Minibinder variants against a TfoX/Sxy family protein

The target is a TfoX/Sxy family DNA transformation protein from Bacteroidota, possibly a single domain of it.

Target sequence: MNTLSNIKNIGPKTVQMLHDIGISSLEDLLQADYREIKKRLIARGIRPHLNMFYAIEMGLQNRTWHSITEQEKREIQHILGMAE

Starting binder sequence: MSEEEIKRIKKRIEKLQRDLERLMENNASEEEVESLMKRLDELYAEVKEAANEPDAPEEYKEFIIQILLLKYRLRRFKDRLEDQ

In silico complex, binder last:
């Protein structure tokens, strides 16, 4: 079931990337920890980028990715140990 | 029959969404958040069981997605309240 493609901001490239790390459904994505997603991407030689996580978070909130606030960005940066 | 059920579920989802938006705008208590989460969990379980039927209408897949996104938004709102 490819429910990920129905989520705002999550395009085909992101769907494939998530599928490659074992996240093939919305249920899988909701259970996944962002730190674990980062870890799996690195294990596959894929550089994690904050914009992907911003897009995912806004999609999960059913908001367009440009609507993310600076506070929300800082929360994600803190979770991931990453800076812009 | 099935069409009436689809309309009923859609209306319940729409009411839950309005209730979520109201809570987010109005300094909801933890009790109000937990009550809404219970209502979302109950609707999710009902729709998921119905969606498992062999002849389940396509609309049930869409309802599952909508309910899961509402549950996610409410969880994130609850997390922000607990960080105060």
């Amino acid at each position: 079931m490819n429910t990920l493609s129905n989520i705002k901001n999550i395009g085909p490239k992101t769907v494939q990337m998530l599928h490659d790390i074992g996240i093939s459904s919305l249920e899988d994505l909701l259970q996944a920890d962002y730190r674990e997603i980062k870890k799996r991407l690195i294990a596959r030689g894929i550089r994690p980028h904050l914009n992907m996580f911003y897009a995912i978070e806004m999609g999960l909130q059913n908001r367009t990715w440009h609507s993310i606030t600076e506070q929300e960005k800082r929360e994600i940066q803190h979770i991931l140990g990453m800076a812009e | 029959m099935s069409e009436e059920e689809i309309k009923r579920i859609k209306k319940r989802i729409e009411k839950l969404q309005r209730d979520l938006e109201r809570l987010m705008e109005n300094n909801a208590s933890e009790e109000e958040v937990e009550s809404l989460m219970k209502r979302l969990d109950e609707l999710y379980a009902e729709v998921k069981e119905a969606a498992n039927e062999p002849d389940a209408p396509e609309e049930y897949k869409e309802f599952i997605i909508q309910i899961l996104l509402l549950k996610y938004r409410l969880r994130r709102f609850k997390d922000r309240l607990e960080d105060q």

Every structure and every effect on binding described here comes from computation rather than experiment.

1. There is reason to expect that L69F weakens binding. In the starting design, the first lead, L69 sits on the binder's third helix against target I7, L26 and L60. Phenylalanine keeps only L60, while binder K61 loses target M1 and binder I65 loses target L26. The rigid ring probably fits this space poorly and disturbs its neighbours, so the mutation is dropped.

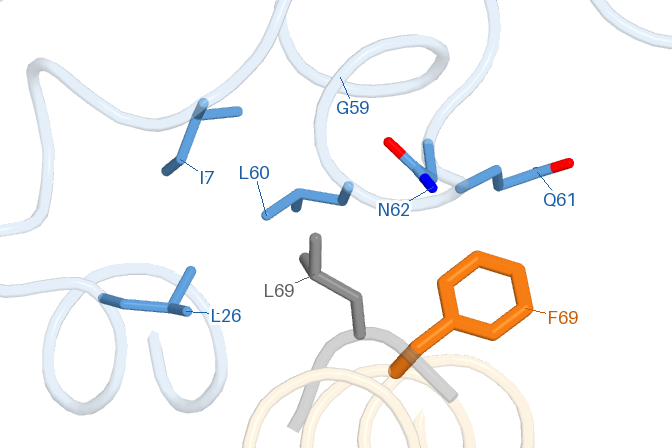
L69F near target I7, L26 and L60, with the old side chain in gray, the new one in orange and target residues in blue. In every panel, a dashed line is a polar contact in that particular model; some don't hold up in repeat predictions, and the text doesn't count them.

2. Introducing R73V into the binder leaves its predicted affinity about the same. R73, also on the third helix, lies against target Q61 and hydrogen-bonds to its backbone. Valine retains the packing but cannot make the bond, and binder K61 loses target M1. These losses seem to matter little here, and the current lead stays.

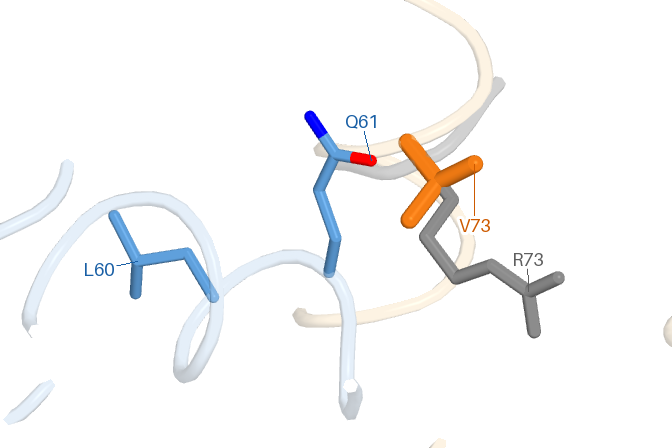
R73V beside target L60 and Q61.

3. Predicted affinity (R76Y): no real departure from the current lead. R76, further along the same helix, forms salt bridges with target E57 and E75. Tyrosine gives these up and rests against target Q61, while binder R80 pairs with E75. The new packing and charge pair may offset the loss. R76 is retained.

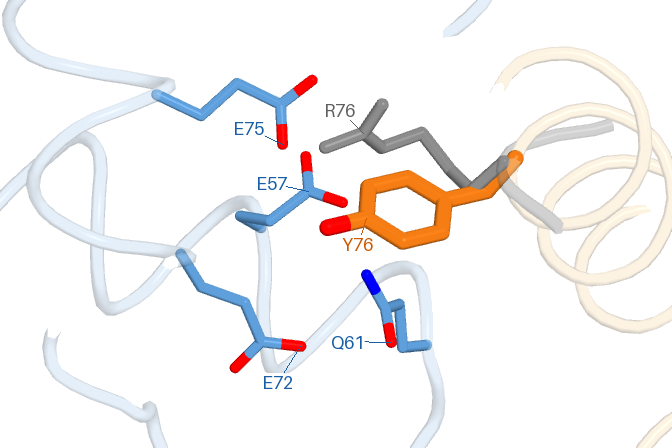
R76Y among target E57, Q61, E72 and E75.

4. Y72V is expected to make binding much weaker. Binder Y72 lies in the middle of the contact face, touching target L30, E57, L60 and Q61 and hydrogen-bonding to E57. With valine, the binder cannot be placed reliably on the target. Tyrosine appears to be an anchor, offering a broad ring and a polar tip that a short, branched side chain cannot replace, and it stays.

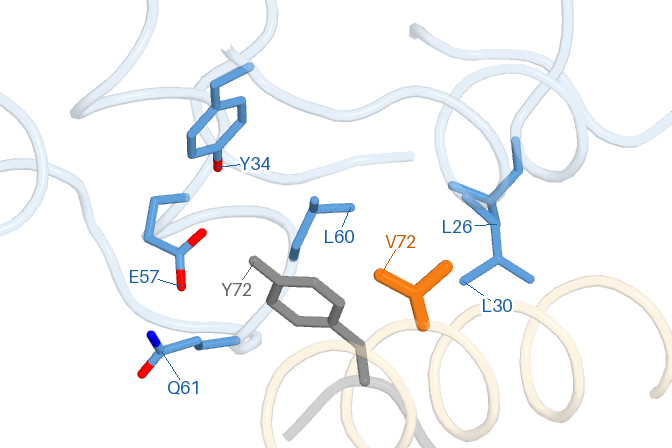
Y72V with target L30, E57, L60 and Q61.

5. Introducing I64L keeps the computed affinity roughly where it is. I64, on the third helix, only grazes target E27, and leucine makes no lasting contact. Binder R80 again pairs with target E75, without evident benefit. The swap looks peripheral and is not kept.

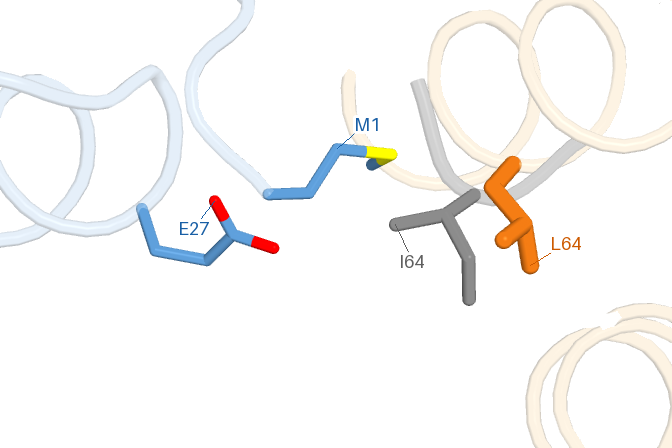
I64L near target M1 and E27.

6. Predicted affinity (K61R with L69Q): an improvement over the current lead. Q69 gives up leucine's contacts with target I7 and L26, but keeps L60, reaches N62 and hydrogen-bonds to the backbone of G59. Glutamine plausibly suits this border between a nonpolar patch and exposed backbone. Binder R61 lacks lysine's contact with target M1, binder I65 loses target N6, and binder R80 gains the salt bridge to target E75. Neither mutation can be credited alone, and both enter the new lead.

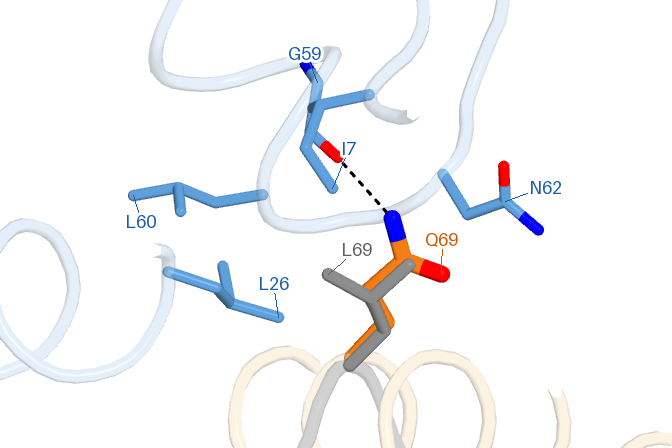
L69Q with target I7, L26, G59, L60 and N62.

7. There is reason to expect that Y72M with R76H greatly weakens binding. The model no longer finds a dependable bound arrangement. Methionine lacks the ring and hydroxyl that Y72 presents to target L30, L60 and E57, and histidine, short and mostly neutral, is ill suited to salt bridges with target E57 and E75. The earlier variants make Y72 the likelier source of the damage, although this pair does not separate the effects. Both mutations are discarded.

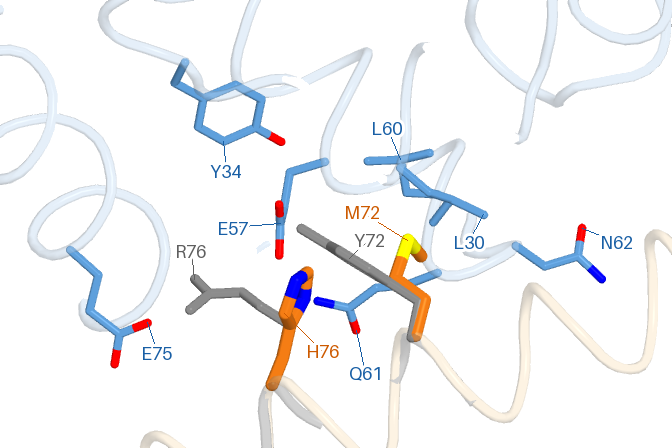
Y72M and R76H laid onto the earlier design's pose, near target L30, E57, L60, Q61 and E75.

8. Introducing Q69N sharply lowers the predicted affinity. The shorter amide bonds to the backbone of target L60 instead of G59, and packs against Q61 and N62 rather than L60. Binder L68 loses target E27, while binder K48 pairs with E27 and binder R75 bonds to the backbone of target L30. These changes suggest a shifted binder that the new polar contacts fail to rescue. Reach seems to matter as well as polarity, and Q69 stays.

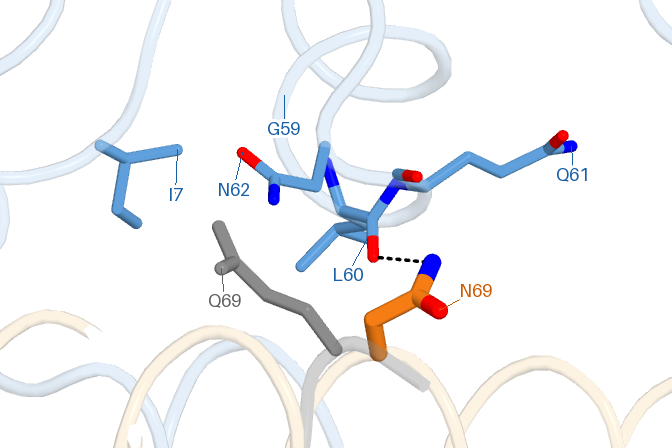
Q69N beside target G59, L60, Q61 and N62.

9. Predicted affinity (E62D with R75Y): essentially level with the current lead. Both positions are on the binder's third helix. Neither acid at 62 holds a contact with the target, and tyrosine at 75 loses only arginine's faint touch on target L30. Little appears to be at stake, and neither mutation is adopted.

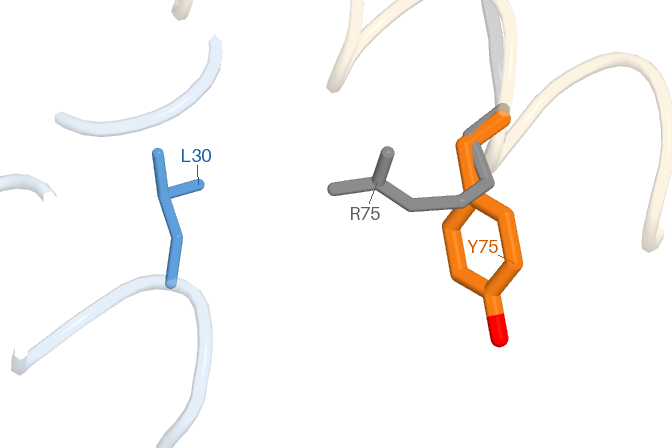
R75Y near target L30.

10. I65A is expected to make binding stronger. In the current lead, binder I65 rests on target L26, whereas alanine meets target N2. Binder R61 gains a backbone hydrogen bond to N2, and binder Q69 reaches L26 as binder L68 loses it. The smaller side chain may let the helix settle closer to the target's N-terminus, enough to outweigh the new proximity of binder R73 to the like-charged target R63. This variant becomes the lead.

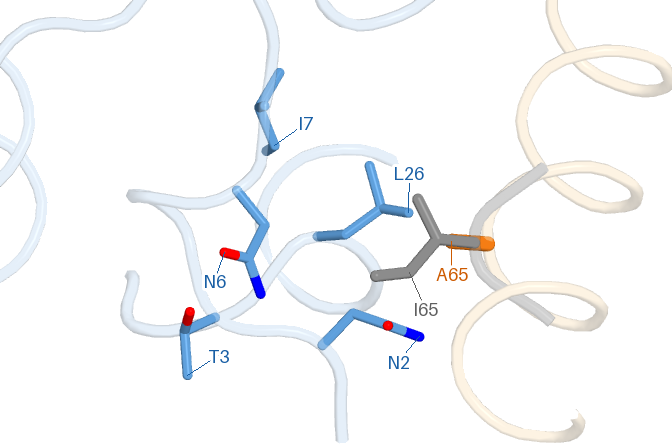
I65A with target N2, T3, N6 and L26.

11. Introducing R80N lowers the modelled affinity. Near the end of the third helix, R80 now forms salt bridges with target E72 and E75, while asparagine only brushes E75. This acidic patch apparently rewards a long, positive side chain, so R80 is kept.

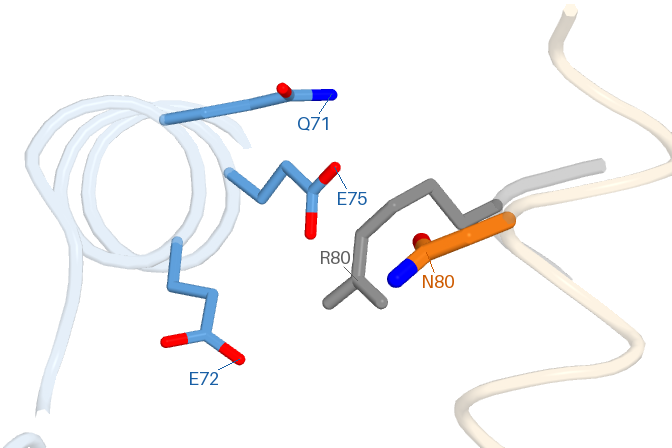
R80N near target Q71, E72 and E75.

12. Predicted affinity (A65I with R76K): a steep decline from the current lead. Isoleucine touches target N2 and, along with binder L68, regains L26. However, binder R61 loses its backbone bond to N2, binder Q69 leaves L26, and binder R73 moves away from target R63, largely undoing the rearrangement seen with alanine. K76 packs and pairs with target E57 but misses E75, perhaps because its amine spans less than arginine's guanidinium group. Both mutations may contribute, and neither is kept.

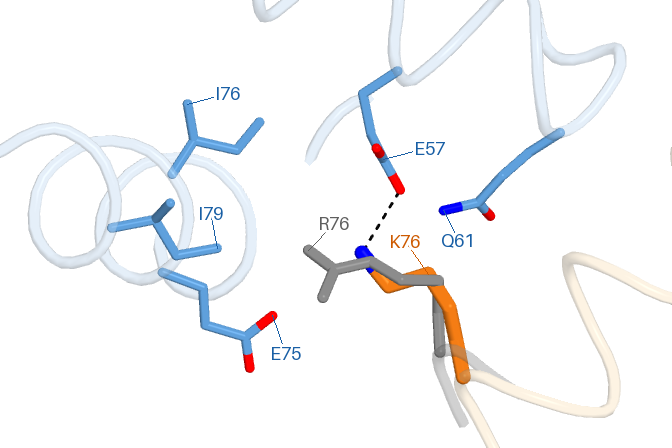
R76K with target E57, Q61 and E75.

13. There is reason to expect that R61A weakens binding. Alanine preserves the backbone hydrogen bond to target N2 but loses arginine's packing against it, and binder Q69 slips off target L26. The long side chain probably helps seat this end of the helix, and R61 remains.

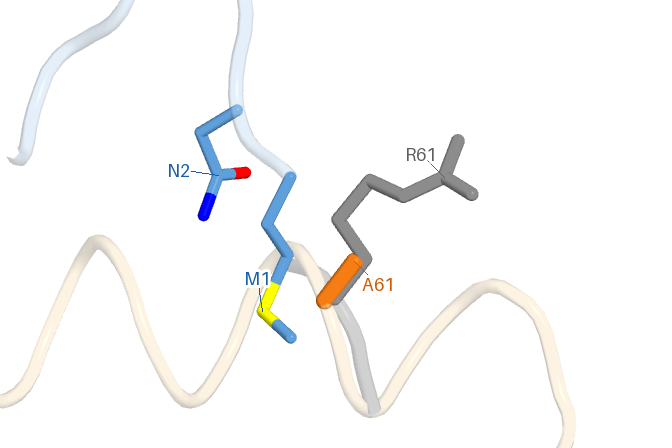
R61A beside target M1 and N2.

14. Introducing N52E leaves the predicted affinity much as it is. On the binder's second helix, neither side chain makes a sustained contact with the target, so the added charge has no evident partner. The current lead is unchanged.

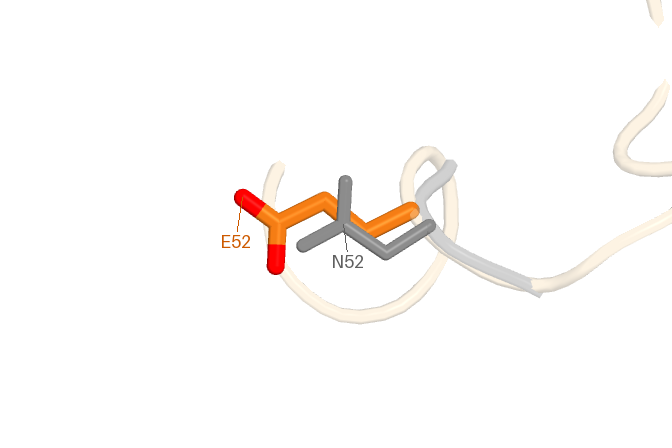
N52E, with no target residue close enough to be drawn.

15. Predicted affinity (F63L): no appreciable departure from the current lead. Although binder position 63 lies on the contacting helix, neither phenylalanine nor leucine engages the target, which probably explains the tolerance. F63 is retained.

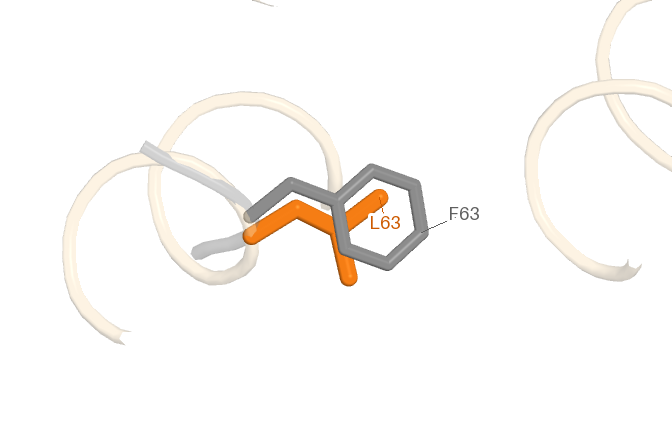
F63L, with no target residue within drawing range.

16. S2N with R73V is expected to weaken binding. Binder position 2, on the first helix, stays out of contact with either side chain. Valine at 73 keeps target Q61 but loses arginine's packing against target R63, along with the close approach of like charges. Since R73V was neutral in the starting design, that packing may have acquired value in the current lead, but an indirect effect of S2N cannot be excluded. Neither mutation is adopted.

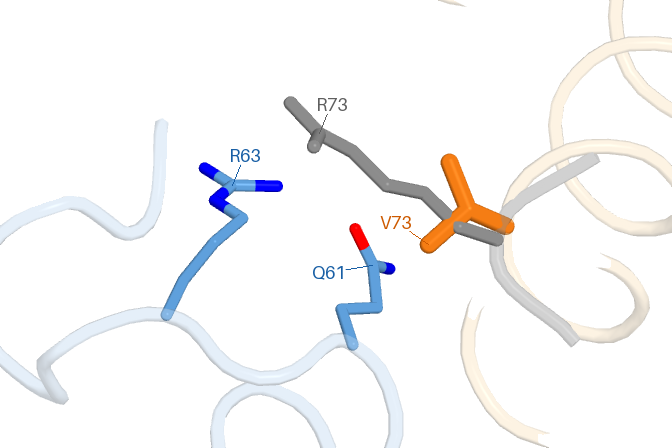
R73V with target Q61 and R63.

The best design is variant 10, which carries K61R, I65A and L69Q. Its interface is modelled with confidence, and it is predicted to bind far better than the starting design.

Final binder sequence: MSEEEIKRIKKRIEKLQRDLERLMENNASEEEVESLMKRLDELYAEVKEAANEPDAPEEYREFIAQILQLKYRLRRFKDRLEDQ

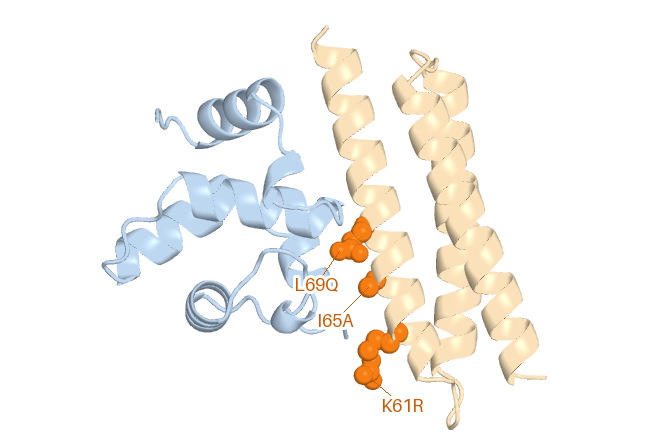
The final complex, with the target in pale blue, the binder in pale orange and side chains that differ from the start as orange spheres.

Against this target, the predictions favor one helical face that runs from the target's N-terminus, across its leucines, to its acidic patch. At the centre they favor tyrosine at binder position 72, covering target L30 and L60 and bonding to E57, with binder L68 alongside on target E27 and L30. Position 69 is best served by glutamine, which packs on target L26 and L60 while reaching the G59 backbone. Near target N2, a small residue at 65 and a long one at 61 are preferred.

At the acidic end, the predictions favor arginine at 80 for target E72 and E75. Arginine at 76 suits target E57 and E75, though tyrosine is tolerated there in the starting design, and the case for arginine at 73 is less certain. The changes to avoid are replacing Y72 with an aliphatic residue, placing phenylalanine or asparagine at 69, restoring bulk at 65, and shortening R61 or R80. The substitutions tried at binder positions 52, 62, 63, 64 and 75, which have little or no target contact, bring no predicted gain.